Q: What chemical problem does this site on the XerD-like tyrosine recombinase from Streptococcus pose?

A: It mixes lysines and arginines with polar groups and exposed hydrophobic side chains. A binder has to pair with charges that water already accommodates well, while covering the greasy patches between them. All structures and binding outcomes here come from computation, not measurement.

Q: The target sequence is: MNQAIEAFIQNKKVSLNSQKSYTYDLQQFVATVKGDIHQQSLLLYQQSLMSLKPAAQKRKRSAVNQFLYFLYETGQVDQFYKLQTVVEPASVRKRAEKEDLSLLFVETSWLDGQRIALLMALLGLTPGEIAGLTSENINLEFQVLTVQKGSSKRVLSLPREIIPYLSGYLSGYYLFDKKGNTYSRQWFFNRLTEFVQSIGKASWTAQKLREQYILAQLEQGQSLDQIAKQLGLKTSMSLEKFR

The starting design, a 94-residue minibinder, is: GDDEDDKKDQKKLKKVVKEGQDELQDLLDDLMKKGLSEDEAKEFKDIFLSFAEEEFDLPAPGTFKKEEFEGLFDEFFDWVEKEFKKIMKKRKKN

The predicted pose of the binder on its target:
């Protein structure tokens, strides 16, 4: 099978980087079907793609279909096989749905996780950005929060609802202060997971909560370019899936 | 422990980002033959690194999947081609 992959790549006459991409995709395919190409193994391979983003599914399916055609043309399989074009099921085509975030405000003992979740859902911050927030970045009088990201800086308006969750926590250097140092990235994910599990929402990952911020901004009529600026992104490219 | 999972993921990320940079360079080389400027190519490279860093900060440590980043990079490459067409269309009118 690896010899067939190499022959296919040589036949395509593409750049070294494209050769590496095809090789990687086809090696994964061969490993998944265990070198035995038939209808059942292809179905299992196609199912394994369902957890990937649509662009990755498309790329891998295209590579595999070209390889399958090559195998048929060179007599290495006696039947023409082709992976079907993905027809997204209604549930898979469904965009991220707005959640009822009222549960983020319940009384809880998981205070660090609650504060982290609120920063993600209401301000769109990532774990790394939250880790770097200092008490000086937060101005409760003007209700603004400043995020420093590399050499760039952005100022966000603090929603009124988040203020009680910040006002008692500004005595250290960092908002989440570990004796003058930052906590690890893993610490933030652990605290978040503890809280969201406690309210029965284990699916509310950092990514999910950030998506809720994006959906809320769209509902308020913000453009993708405006939302990209609020998130500190250089382009709105990654936001186009919300259009 | 948990910090070791994040360190493992960061090592895997560095490898996949380097591969993505090489693929982006191939694309930019082709586009430069078709009129993309060196300054525009440099900008796309800088945006790519920022994009990869931002996408890495969202998944939990220990959940790194190379295929998901490769898919994200393919979306980025499609976006670069789309932006190139806009650049060439604007220049044709000038």
């Amino acid at each position: 099978m690896n010899q067939a992959i190499e022959a296919f790549i040589q036949n395509k006459k593409v750049s070294l980087n494209s050769q590496k991409s095809y090789t990687y995709d086809l090696q994964q395919f061969v490993a998944t079907v265990k070198g035995d190409i038939h209808q059942q193994s292809l179905l299992l391979y196609q199912q394994s793609l369902m957890s990937l983003k649509p662009a990755a599914q498309k790329r891998k399916r295209s590579a595999v279909n070209q390889f399958l055609y090559f195998l048929y043309e060179t007599g290495q399989v006696d039947q023409f096989y082709k992976l079907q074009t993905v027809v997204e099921p209604a549930s898979v085509r469904k965009r991220a749905e707005k959640e009822d975030l009222s549960l983020l405000f319940v009384e809880t003992s998981w205070l660090d996780g609650q504060r982290i979740a609120l920063l993600m859902a209401l301000l769109g911050l990532t774990p790394g950005e939250i880790a770097g927030l200092t008490s000086e970045n937060i101005n409760l009088e003007f209700q603004v929060l400043t995020v420093q990201k590399g050499s760039s800086k952005r100022v966000l308006s603090l929603p009124r609802e988040i203020i009680p969750y910040l006002s008692g926590y500004l005595s250290g250097y960092y908002l989440f202060d570990k004796k003058g140092n930052t906590y690890s990235r893993q610490w933030f994910f652990n605290r978040l997971t503890e809280f969201v599990q406690s309210i029965g929402k284990a699916s509310w990952t950092a990514q999910k909560l950030r998506e809720q911020y994006i959906l809320a901004q769209l509902e308020q009529g913000q453009s993708l370019d405006q939302i990209a600026k609020q998130l500190g992104l250089k382009t709105s490219m990654s936001l186009e899936k919300f259009r | 422990g948990d910090d070791e999972d994040d360190k493992k993921d960061q090592k895997k990320l560095k490898k996949v980002v380097k591969e993505g940079q090489d693929e982006l360079q191939d694309l930019l080389d082709d586009l430069m033959k078709k009129g993309l400027s060196e300054d525009e190519a440099k900008e796309f490279k800088d945006i790519f690194l920022s994009f990869a860093e931002e996408e890495f900060d969202l998944p939990a440590p220990g959940t790194f999947k190379k295929e998901e980043f490769e898919g994200l990079f393919d979306e980025f490459f499609d976006w670069v081609e789309k932006e190139f067409k806009k650049i060439m269309k604007k220049r044709k009118k000038n």

The first candidate carries S50I and A60S. In the binder's second helix, S50 hydrogen-bonds to target K234, while A60, in the following loop, rests on target F189. Do these mutations strengthen or weaken the predicted complex?

A: They weaken it. Both new residues keep their neighbours, but isoleucine cannot make the hydrogen bond, and serine puts a polar group against an aromatic ring. Either could be responsible.

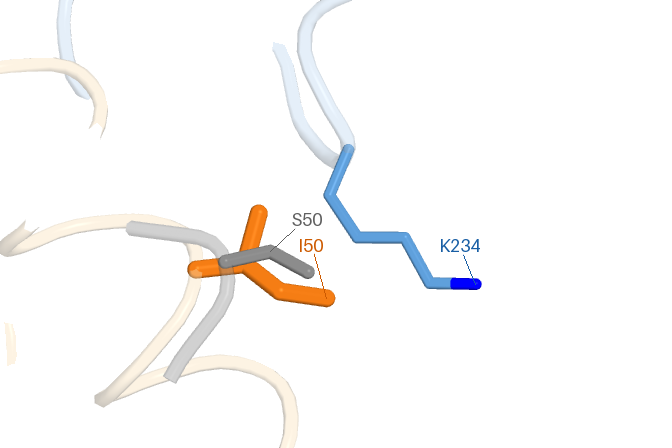
S50I beside target K234, with the old side chain gray, the new one orange and target residues blue. The close-ups each come from a single predicted structure, whose polar contacts are dashed; a bond that most other predictions lack is treated as absent in the text.

Q: Suppose S50K is combined with G71D, replacing a third-helix glycine that grazes target A55 and A56. Would that beat the starting design?

A: Probably not; it is predicted to fall short. D71 gains a salt bridge, a pairing of opposite charges, with target K53. K50, however, scarcely reaches target K234, perhaps because like charges repel.

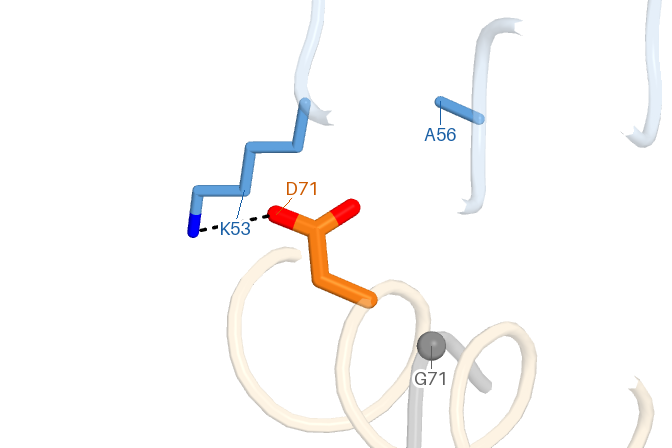
G71D with target K53 and A56.

Q: Which way does predicted binding move with S50D and D22Q? In the first helix, D22 lies against target N17.

A: Downward. D50 forms a salt bridge with target K234, but the binder shifts and Q22 lies against target S15. An attractive charge pair evidently does not guarantee a better overall fit.

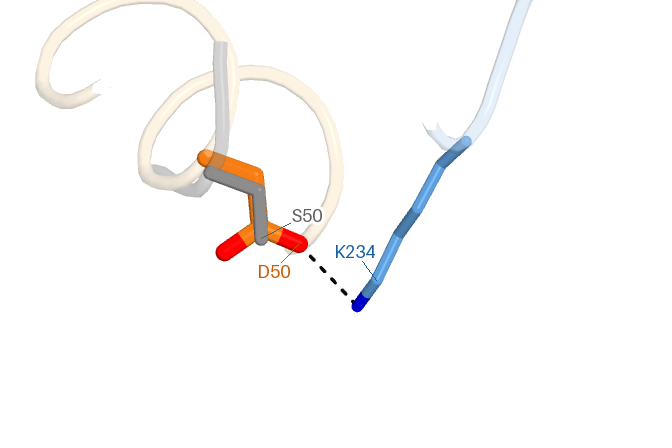
S50D beside target K234.

Q: E23 has no steady target contact, while W79, in the third helix, covers target T235 and M237. Is predicted binding increased, decreased or unchanged by E23S with W79L?

A: Greatly decreased. S23 only brushes target S18. L79 keeps target M237 but loses T235, and the binder's F51 slips from M237 to S238. The binder's S50 also loses its hydrogen bond. Leucine is probably too small to replace the broad tryptophan ring, though it is not tested alone.

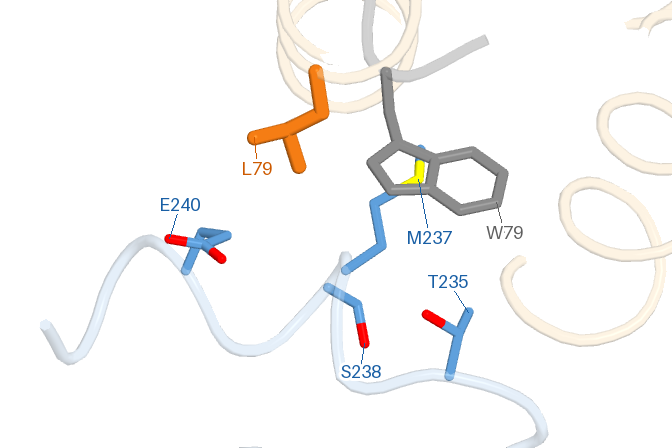
W79L with target T235, M237, S238 and E240.

Q: In the second helix, E54 pairs with target K149 and touches L233; E81 has no steady contact. Do E54D and E81K strengthen or weaken the modelled complex?

A: They strengthen it, so this becomes the best design so far. D54 keeps both partners as the binder shifts, and K81 makes no steady contact. The shorter acid may seat better, or the charge reversal may act indirectly. S50's hydrogen bond disappears here too, so it seems dispensable.

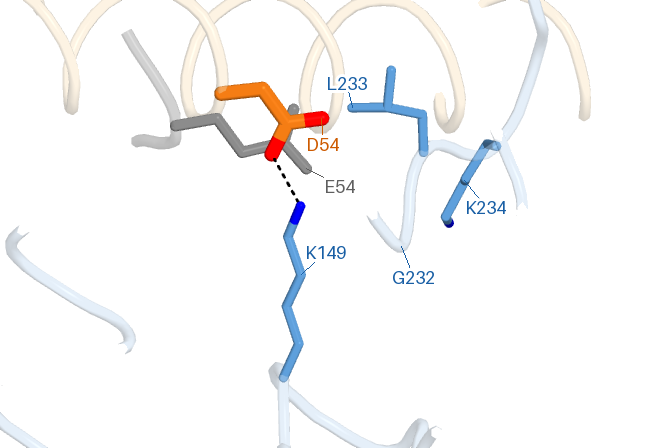
E54D with target K149, G232, L233 and K234.

Q: With those two mutations carried forward, would adding L58F and K65E beat the best design so far? L58 ends the second helix against target Q207, and loop residue K65 has no steady contact.

A: Probably not; weaker binding is expected. F58 reaches target T126, A206, Q207 and R210, while E65 stays out of contact. The wider contact does not explain the loss; the ring may crowd the site, or the charge reversal may be costly.

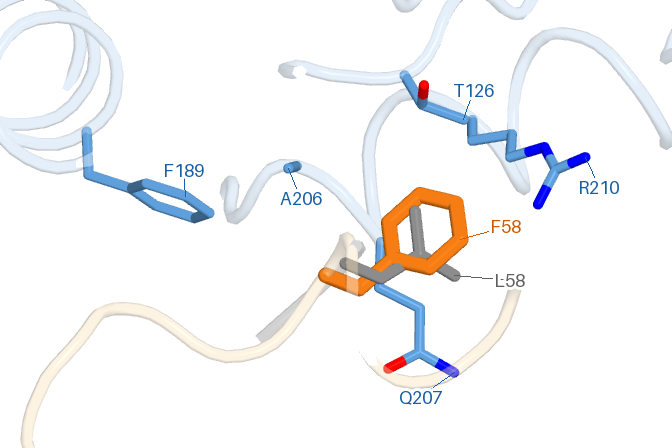
L58F among target T126, F189, A206, Q207 and R210.

Q: Where does predicted binding go with E70S and E75Q, both in the third helix? E70 now lacks a steady contact, and E75 grazes target M237.

A: Nowhere; it stays about flat, and neither mutation is kept. S70 brushes target K58, and Q75 brushes target K82 and M237. Such marginal contacts probably contribute little.

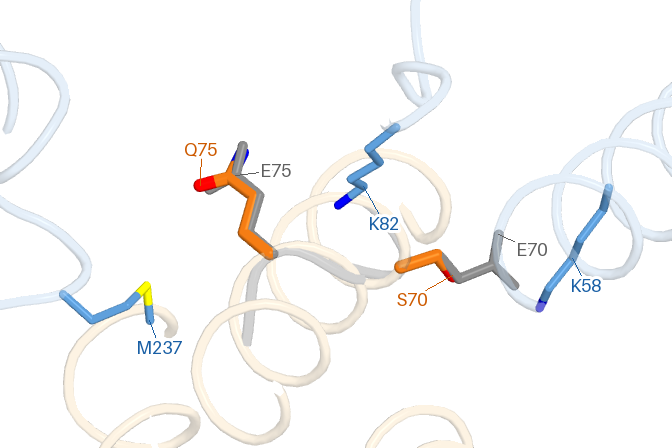
E75Q and E70S with target K58, K82 and M237, the old binder laid onto the new pose.

Q: D2, in the first helix, touches target Q186 and hydrogen-bonds to N190. Loop residue P61 sits on target Q186 and F189. How would you classify the predicted effect of D2S with P61K?

A: Binding is decreased. S2 only skims target S184, and K61 has no steady contact. Target R185 gains bonds to the binder's D6 and D9, but loses its salt bridge with D57 and its hydrogen bonds to the backbone of F56 and P59. The rigid proline may help hold that stretch in place.

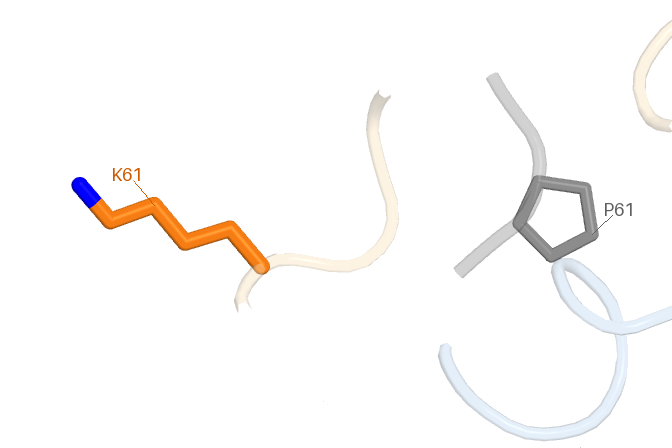
P61K, with the old binder laid onto the new pose and no target residue close enough to draw.

Q: D54Y replaces the acid that meets target K149 and L233, and E75D shortens the one grazing target M237. Is the predicted complex stronger or weaker?

A: Neither, so both are set aside. Y54 gives up the salt bridge but lies against target T126, R210 and L233 and hydrogen-bonds to R210, which plausibly compensates. D75 still just grazes target M237.

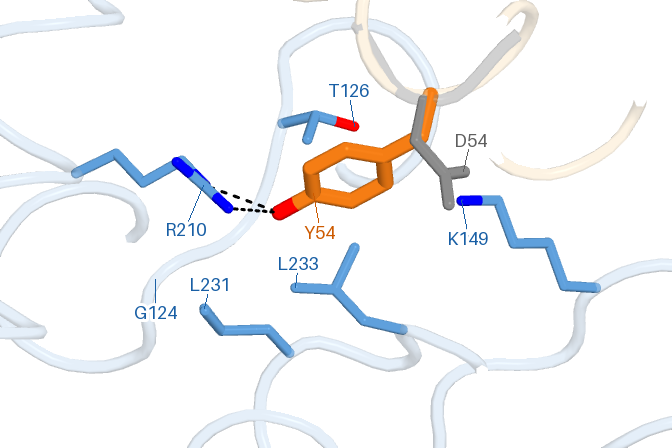
D54Y with target G124, T126, K149, R210, L231 and L233, the old binder laid onto the new pose.

Q: D6 in the first helix and D57 in the second both form salt bridges with target R185. D57 also hydrogen-bonds to target T126 and the backbone of G128. Would a candidate with D6H and D57N beat the best design so far?

A: Probably not; it is predicted to fall far short. H6 rests on target R185 without a salt bridge, and N57 has only glancing contact with target P127, R185 and F189. Asparagine matches aspartate in size, so lost charge and hydrogen bonding are the likely causes, though the two mutations cannot be separated.

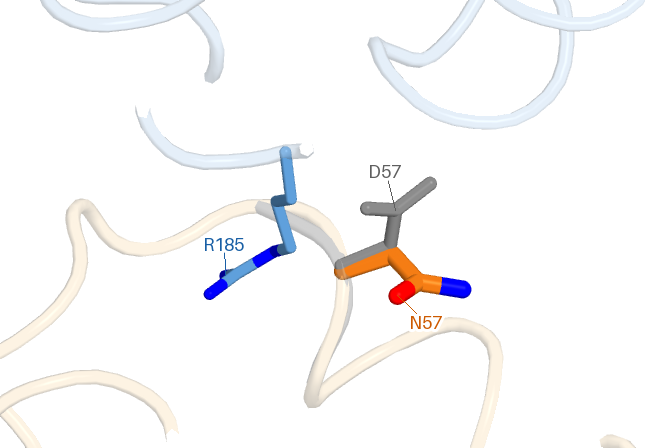
D57N beside target R185, with the old binder laid onto the new pose.

Q: Which direction does predicted binding take with D54L and E67I? D54 still meets target K149 and L233, while E67, in the third helix, skims target V86.

A: Downward. L54 keeps only target L233, I67 has no steady contact, and the binder's D2 loses its hydrogen bond to target N190. Unlike tyrosine, leucine offers no polar bond in exchange for the salt bridge, which may explain the difference.

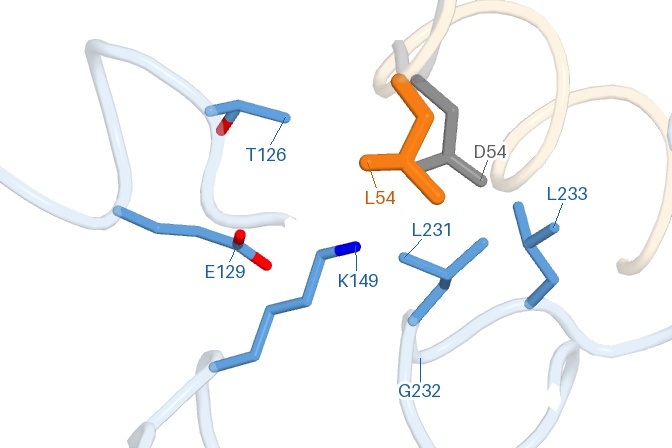
D54L with target T126, E129, K149, L231, G232 and L233.

Q: Loop residue P59 hydrogen-bonds through its backbone to target R185, and F84, in the third helix, has no steady contact. Is binding predicted to be increased, decreased or unchanged with P59Q and F84H?

A: Increased, and this is now the best design so far. Q59 keeps the backbone bond, and H84 makes no steady contact, so the contacts do not explain the gain. A more flexible loop or a change within the binder's fold is possible.

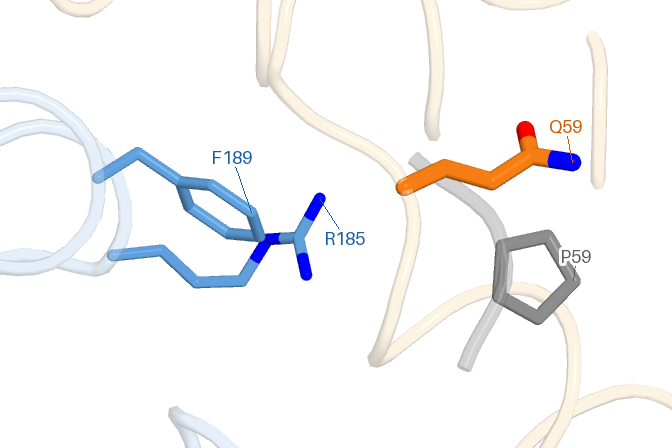
P59Q with target R185 and F189.

Q: Building on that, do E55Q and M88L strengthen or weaken the computed complex? E55, in the second helix, brushes target S238, and M88, in the third, has no steady contact.

A: They do neither and are not retained. Q55 brushes target Q207 instead, and L88 stays out of contact. Both positions seem peripheral.

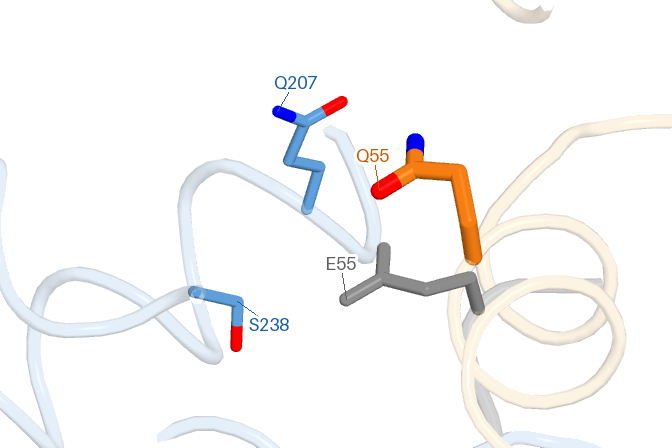
E55Q with target Q207 and S238.

Q: D6I replaces an acid paired with target R185, and F51Y adds a hydroxyl to the second-helix ring lying on target M237. If built, would this candidate beat the best design so far?

A: Probably not; it is expected to bind less well. Y51 stays on target M237, but I6 touches target Q186 in place of the salt bridge, and the binder's D57 loses its backbone bond to R185. A looser hold on that arginine is the likelier cause, although the hydroxyl could contribute.

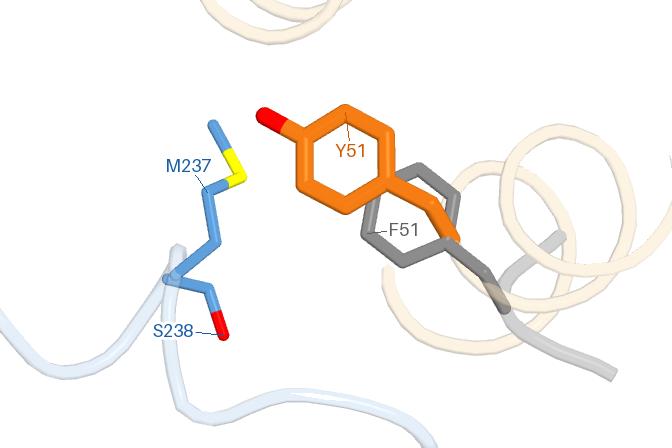
F51Y with target M237 and S238.

Q: I47, in the second helix, lies against target K234 and T235, and A60 rests on target F189. Which way do I47V and A60T move predicted binding?

A: It stays roughly level, so neither is adopted. V47 keeps only target K234, T60 stays on F189, and the binder's D30 gains a salt bridge with target K12. Small losses and gains may cancel.

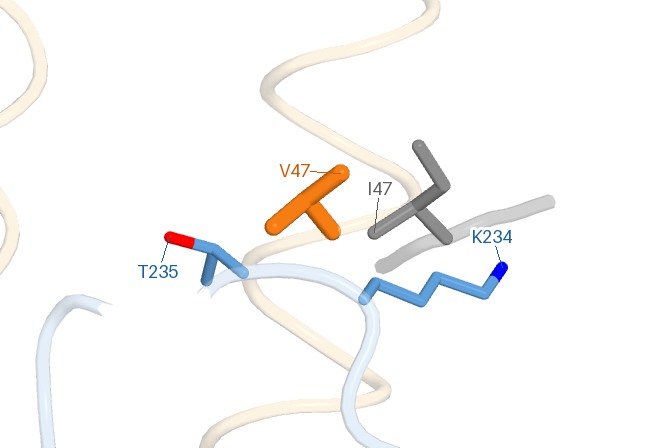
I47V with target K234 and T235.

Q: Which design is best overall?

A: The one carrying E54D, E81K, P59Q and F84H. It is predicted to bind far better than the start, with a confidently modelled interface. Its sequence is: GDDEDDKKDQKKLKKVVKEGQDELQDLLDDLMKKGLSEDEAKEFKDIFLSFAEDEFDLQAPGTFKKEEFEGLFDEFFDWVKKEHKKIMKKRKKN

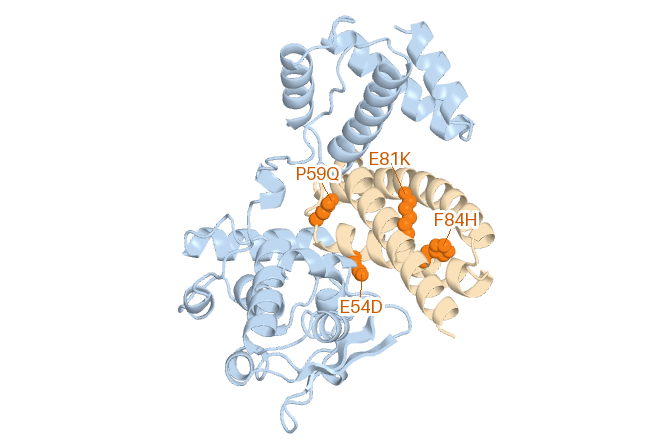
The whole final complex, with the target pale blue, the binder pale orange and side chains that differ from the start as orange spheres.

Q: What does this target want from a binder?

A: The predictions favor aspartates at binder positions 6 and 57 around target R185, with D57 also bonding to target T126 and G128. The binder's backbone at 56, 57 and 59 completes the hold on that arginine. Position 54 suits a short acid facing target K149, though a tyrosine reaching R210 appears tolerable.

They also favor hydrophobic cover: the binder's F51, F76 and W79 over target M237, isoleucine or valine at 47 against target K234, and proline at 61 with alanine or threonine at 60 on target F189. Serine at 50 and leucine at 58 are worth keeping.

Since every candidate pairs two mutations, the warnings are inferences. Avoid neutralizing the acids around target R185, shrinking the binder's W79, replacing its P61, putting a purely hydrophobic residue at 54, or enlarging 50 or 58 just to gain contacts.